# Editing a nanobody against a streptococcal DUF4160 protein

The target was a DUF4160 domain-containing protein from Streptococcus.

Target sequence: MPTLYLNHGLRIYINNREKGHNKPHVHVLYRDEDYSFAFDGEQLAGGKLPRKQLKEVRLYLENHQDYLNELWQSDF

Starting nanobody, numbered sequentially along the chain: DVQLVESGGGLVQPGGSLRLSCAASGFTSSIYTMGWFRQAPGKEREFIGAIESVIGKTYYAVSEKGRFTISRDNSKNTLYLQMNSLRPEDTAVYYCAAAEAIVLGGNEDDYDYWGQGTLVTVSS

All structures and outcomes here were computed predictions, and none was measured in an experiment.

## CDR1, CDR2 and neighbouring CDR3 contacts

The first candidate carried I55→N/I102→V, which, per the model, probably impaired recognition of the target. In the starting design, I55 of CDR2 lay against target Y67 and E70, while I102 of CDR3 touched Y67 and formed a backbone-to-backbone hydrogen bond with target T3. The candidate could not be placed reliably, so the effects of a polar asparagine and a shorter valine could not be separated. The starting design remained the incumbent, the best design so far and the basis for the next edit.

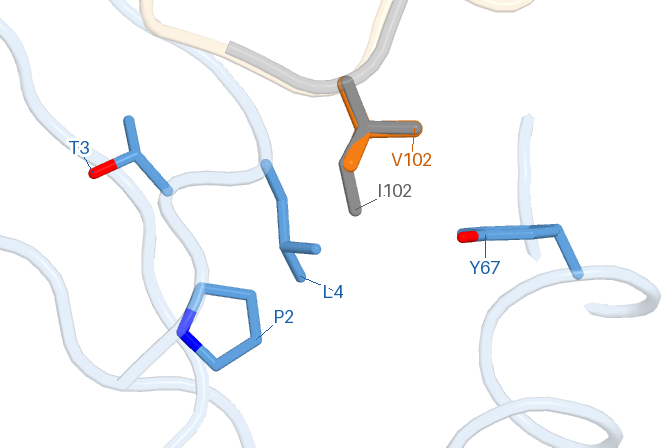
Binder edit I102→V is shown near target P2, T3, L4 and Y67, with the old side chain gray, the new one orange and the target's residues blue. Only one of the repeated predictions is pictured each time, with dashes for its possible hydrogen bonds; the text counts only contacts that most of the models share.

For predicted binding, Y32→H/E52→R was very harmful. Y32 of CDR1 had rested on target loop residues P2 and T3, and E52 of CDR2 had both packed against target Y67 and hydrogen-bonded to it. No dependable pose emerged. Arginine is longer than glutamate and opposite in charge, so it may have disrupted that bond, although the smaller ring at position 32 could also have contributed.

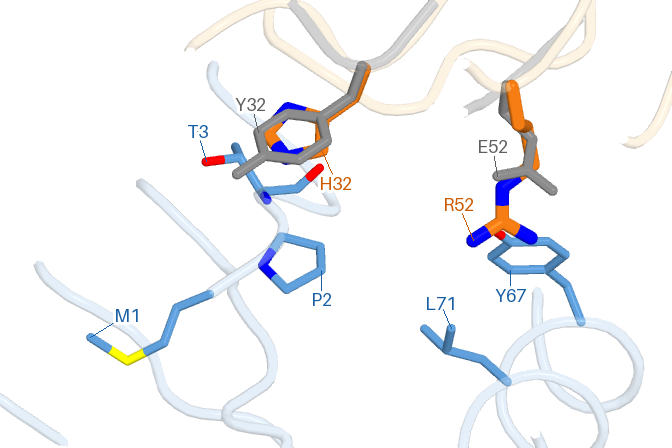
Binder edits Y32→H/E52→R are laid onto the incumbent's pose, beside target P2, T3, Y67 and L71.

With I55→K in place, the binder was predicted to fall far below the incumbent. A lysine might seem a natural partner for target E70, but the model found no convincing arrangement for this candidate. The likely inference was that the helical surface at target Y67 and E70 needed the branched hydrocarbon of isoleucine more than another positive charge.

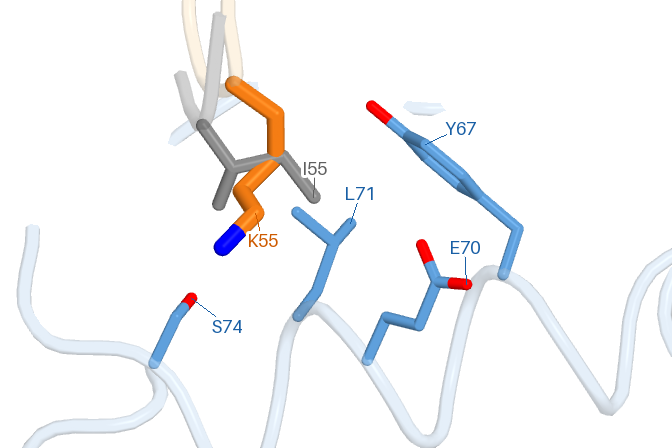
Binder edit I55→K is shown with target Y67, E70, L71 and S74.

Per the model, Y32→M probably left recognition intact. Methionine kept the contact with target P2 and gave up the one with T3. A flexible, nonpolar side chain could apparently stand in for the aromatic ring, but it offered no advantage, and the incumbent kept its tyrosine.

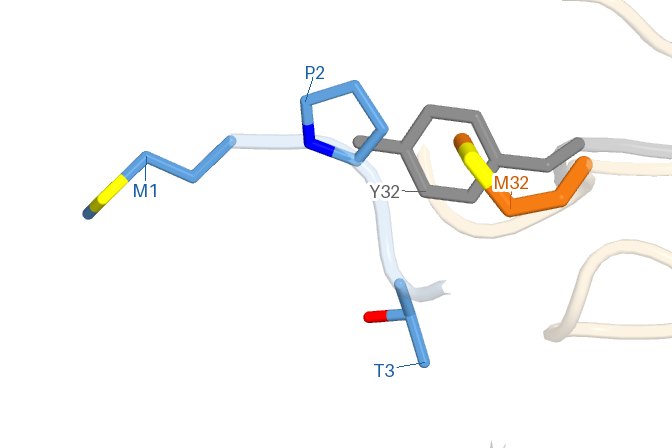
Binder edit Y32→M is shown beside target M1, P2 and T3.

For modelled binding, V54→W in CDR2 was severely damaging. Valine had nestled among target P2, L71 and F76, a hydrophobic cluster that brought both ends of the target chain together with a helix. The tryptophan candidate had no trustworthy pose. Its double ring was presumably too large for the space, however well its hydrophobic character suited the surroundings.

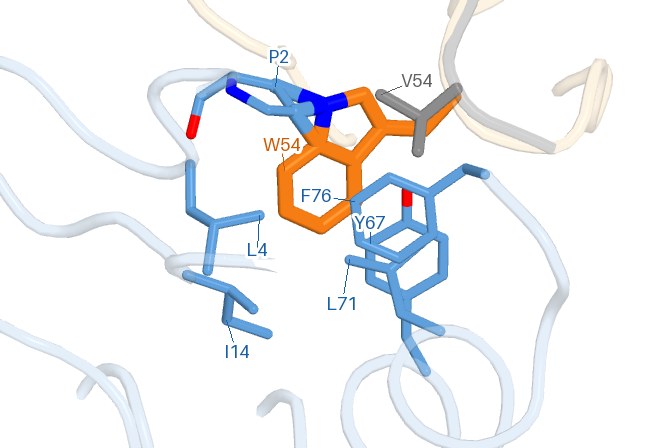
Binder edit V54→W is shown among target P2, L4, I14, Y67, L71 and F76.

Carrying E52→Y/A101→Y, the binder underperformed the incumbent by a wide margin in the prediction. A101 of CDR3 had sat against target T3 and Y5, and binder E52 had supplied the hydrogen bond to target Y67. The new contacts could not be established. Crowding where a methyl group once fitted and loss of the carboxylate were both plausible causes.

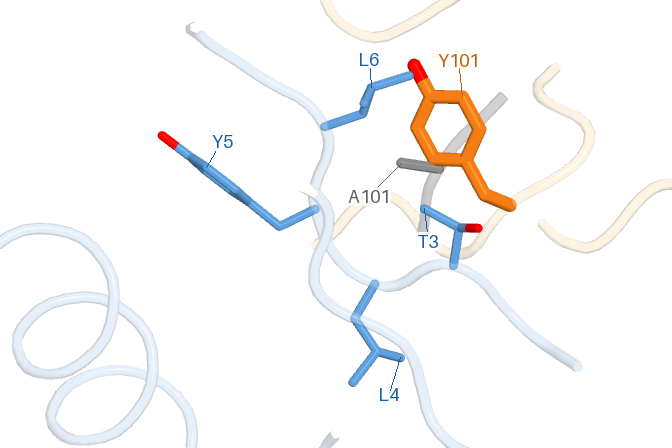
Binder edit A101→Y is shown along target T3, L4, Y5 and L6.

According to the model, V54→K probably impaired recognition. Valine's packing against target P2, L71 and F76 gave way to an uncertain placement. Lysine would have brought extra length and a charge into a nonpolar site, where shedding water from a charged group is costly. Like tryptophan, it suggested that this position called for a compact hydrophobic residue.

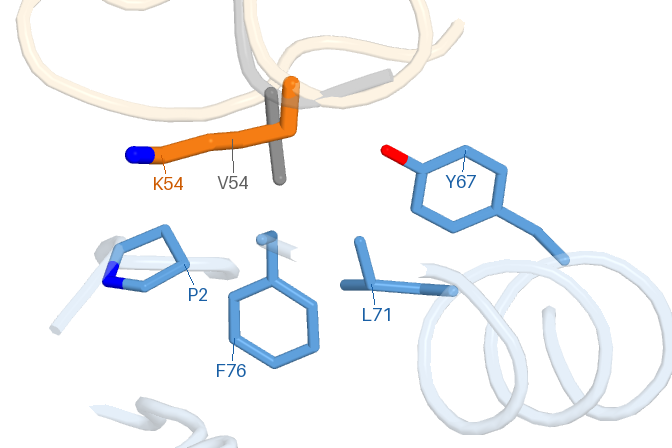
Binder edit V54→K is shown with target P2, Y67, L71 and F76.

For computed binding, Y32→I was harmful. The complex was too uncertain to show what replaced tyrosine's contacts with target P2 and T3. Since methionine had been tolerated, shape seemed to matter as well as hydrophobicity: isoleucine branches next to the backbone and has less reach than either methionine or tyrosine.

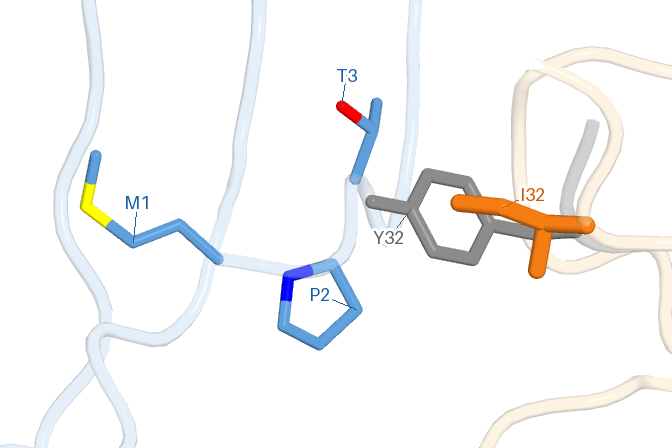
Binder edit Y32→I is shown next to target M1, P2 and T3.

With Y32→A/L104→A, the candidate was expected to bind less well than the incumbent. L104 of CDR3 had covered H64 and Y67 on the target helix, while binder Y32 had covered target P2 and T3. Trimming both to methyl groups probably removed useful packing, but without a reliable pose or separate edits the loss could not be assigned to either site.

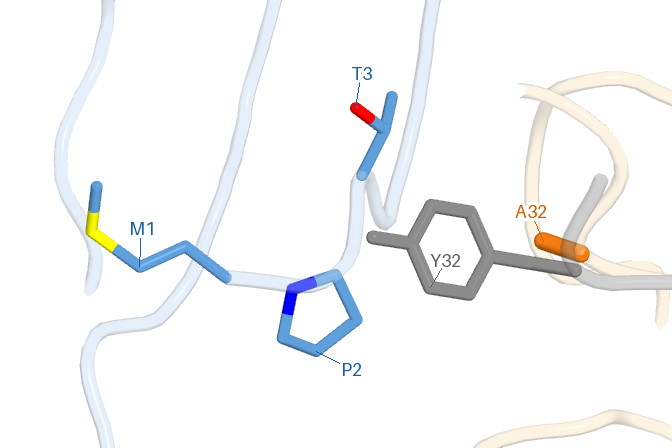
Binder edit Y32→A is shown with target M1, P2 and T3.

## The helix face and its rim

Per the model, Y59→M in CDR2 probably preserved recognition. Tyrosine had only grazed target Y67, and methionine made no persistent contact with the target. The position appeared to contribute little, and the edit was not retained.

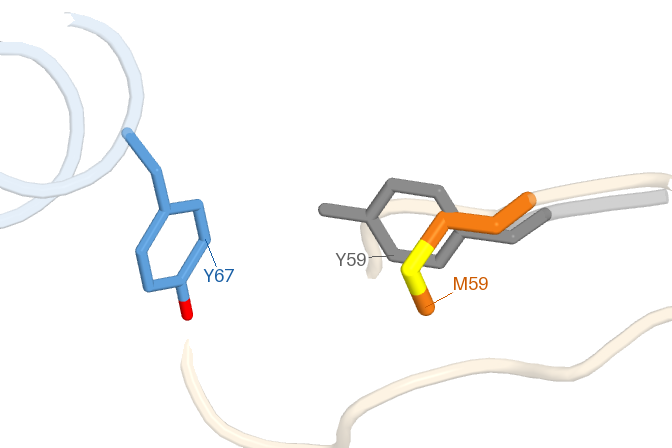
Binder edit Y59→M is shown near target Y67.

For predicted binding, V54→Y/L104→H was detrimental. The edits put a large ring where valine had met target P2, L71 and F76, and a more polar residue where leucine had met target H64 and Y67. The model did not settle on a binding geometry. The result agreed with limited room at position 54, although the histidine might equally have been responsible.

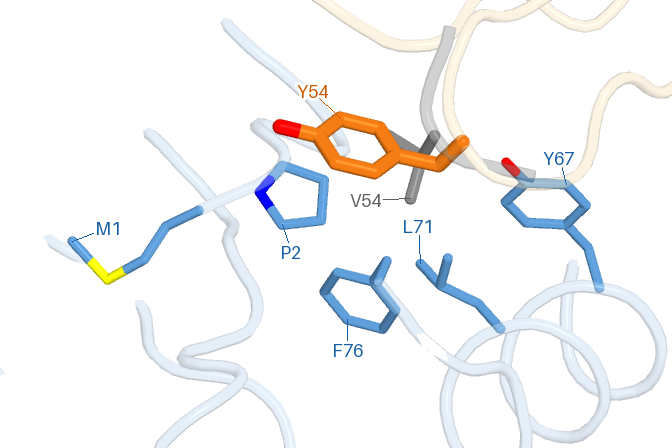
Binder edit V54→Y is shown among target P2, Y67, L71 and F76.

## CDR3 and CDR1 along the target's N-terminal segment

With D110→S in CDR3, the binder roughly matched the incumbent in the prediction. Aspartate had brushed target N7, whereas serine had no lasting partner on the target. So marginal a contact seemed dispensable, and the incumbent was unchanged.

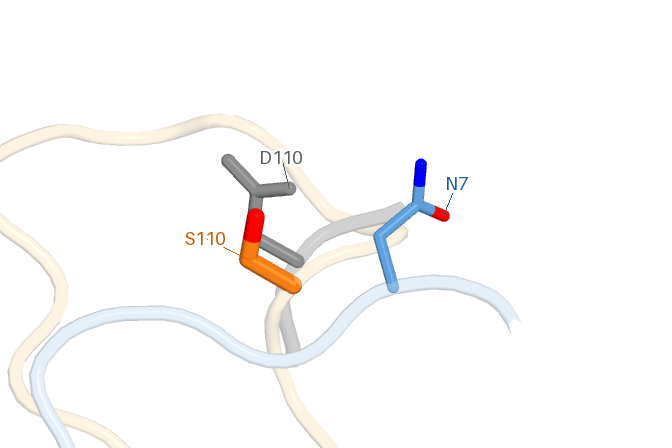
Binder edit D110→S is shown near target N7.

Per the model, E100→K in CDR3 probably enhanced recognition. Glutamate had only skimmed target T3 and L6, while lysine settled against L6 on the target strand. Lysine's methylene chain can pack against a leucine, but the benefit could also have come from removing a negative charge beside that nonpolar residue. This candidate became the incumbent, and E100→K was carried forward.

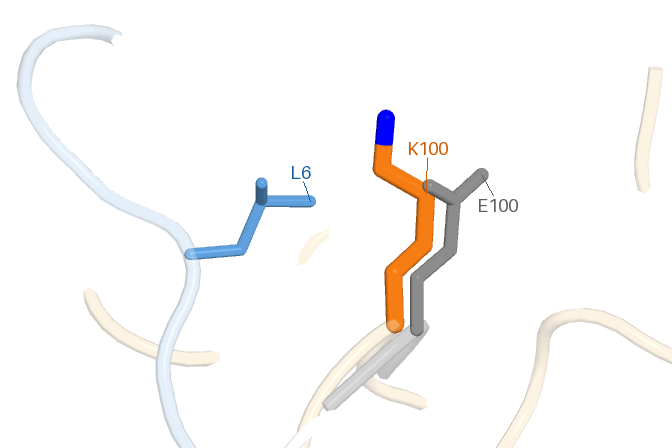
Binder edit E100→K is shown beside target L6.

For modelled binding, adding Y32→F/N107→D was inconsequential. Phenylalanine lay on target P2 and T3 as tyrosine had, and position 107 of CDR3 made no consistent contact as either asparagine or aspartate. The similar contacts fitted the similar outcome, and the pair was not adopted.

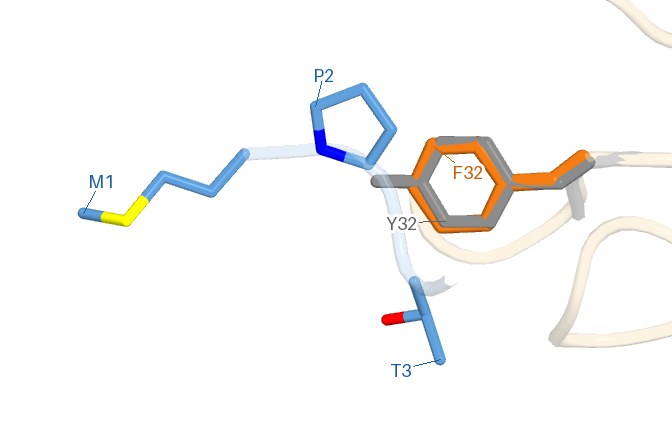
Binder edit Y32→F, from the paired candidate, is shown with target M1, P2 and T3.

With only Y32→F added, the binder was again predicted to match the incumbent. The ring still met target P2 and T3, which implied that tyrosine's hydroxyl group was unnecessary. Comparison with the preceding candidate also suggested that N107→D had done little. The incumbent still differed from the start only by E100→K.

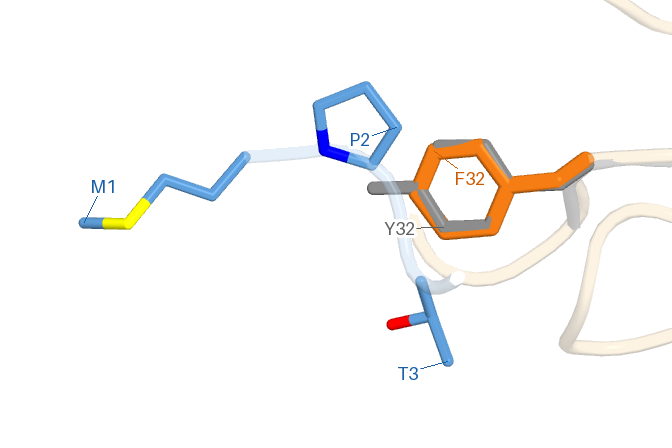
The single binder edit Y32→F is shown beside target M1, P2 and T3.

In the model, K100→H/L104→M probably weakened recognition. Histidine lost lysine's packing on target L6 and made only glancing contact with T3, while methionine preserved leucine's contacts with target H64 and Y67. The unedited binder residue A101 also lost its contact with target Y5. These changes hinted at a looser fit along the strand, but neither edit was isolated, and both were discarded.

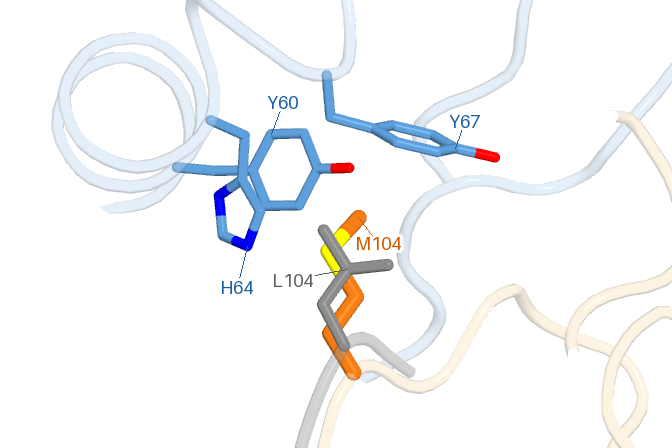
Binder edit L104→M is shown with target Y60, H64 and Y67.

For computed binding, K100→Q made little difference. Glutamine touched target T3 and L6 only lightly, much like the original glutamate, yet it kept pace with lysine. The earlier gain therefore seemed to owe more to removing the negative charge than to adding a positive one or packing on L6. K100 stayed in the incumbent.

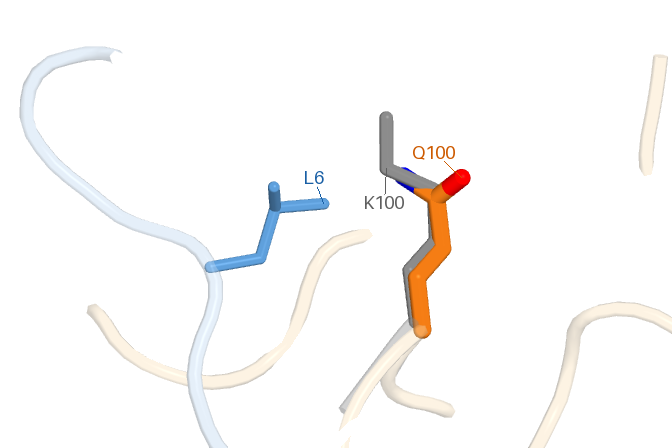
Binder edit K100→Q is shown next to target L6.

With Y32→F/I102→V in place, the binder was predicted to outperform the incumbent. F32 kept the contacts with target P2 and T3. V102, like the incumbent's isoleucine, packed against target L4 and Y67 and held the backbone hydrogen bond to T3, so the contacts did not explain the gain. Because Y32→F alone had been neutral, the valine probably mattered, by itself or together with phenylalanine. That also cast suspicion on I55→N in the first candidate, though the background sequence differed. Both edits joined E100→K in the new incumbent.

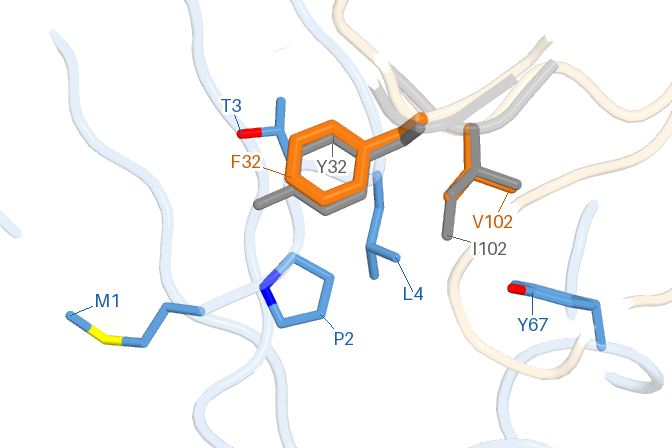
Binder edits Y32→F/I102→V are shown with target P2, T3, L4 and Y67.

## CDR2 against the target helix

Per the model, V54→I/K57→Y probably impaired recognition. Isoleucine retained valine's contacts with target P2, L71 and F76, and binder I55 gained one with L71. At position 57, however, lysine had lain against target Y67 and E70 and formed a salt bridge with E70, whereas tyrosine touched only Y67. Losing the charge pair was a plausible cause, although extra bulk at position 54 could not be excluded. The incumbent stood.

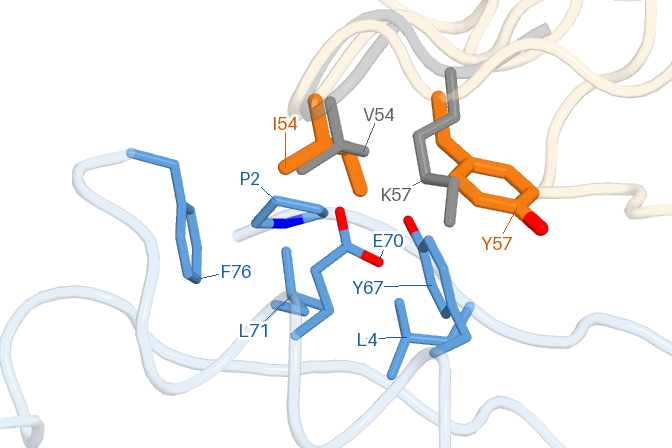
Binder edits V54→I/K57→Y are shown among target P2, Y67, E70, L71 and F76.

## The whole interface

The best design overall carried Y32→F/E100→K/I102→V. It was predicted to bind far better than the starting nanobody, and its interface was modelled with moderate confidence.

Final sequence: DVQLVESGGGLVQPGGSLRLSCAASGFTSSIFTMGWFRQAPGKEREFIGAIESVIGKTYYAVSEKGRFTISRDNSKNTLYLQMNSLRPEDTAVYYCAAAKAVVLGGNEDDYDYWGQGTLVTVSS

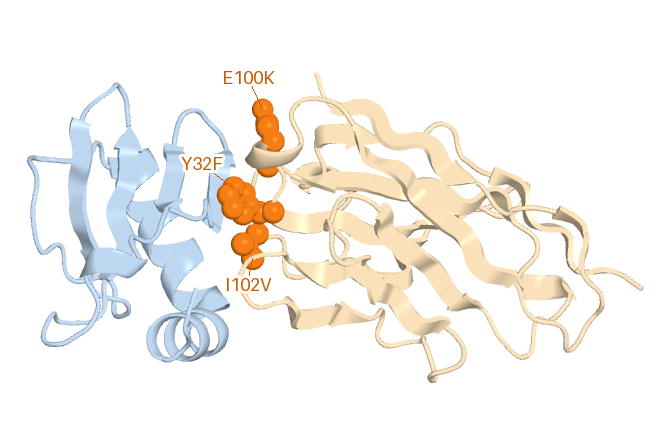
The final complex is shown with the target pale blue, the binder pale orange and the side chains changed by Y32→F/E100→K/I102→V as orange spheres.

On the target helix, the predictions favored a binder that surrounded Y67 and kept its original CDR2 chemistry. Single edits supported a compact hydrophobic residue at binder position 54, facing target P2, L71 and F76, and isoleucine over lysine at 55. The favored design also kept E52 for its hydrogen bond to target Y67, K57 for its salt bridge to target E70, and L104 against target H64 and Y67, although these three were changed only in pairs of edits.

Along the target's N-terminal segment, the predictions favored phenylalanine or tyrosine at binder position 32, with methionine tolerated, and lysine or glutamine in place of glutamate at 100. The best design had a small alanine at 101 and valine at 102, whose backbone bonded to target T3. Binder positions 59, 107 and 110 were indifferent to the edits tried. The clearest choices to avoid, as modelled, were tryptophan or lysine at 54, lysine at 55 and isoleucine at 32.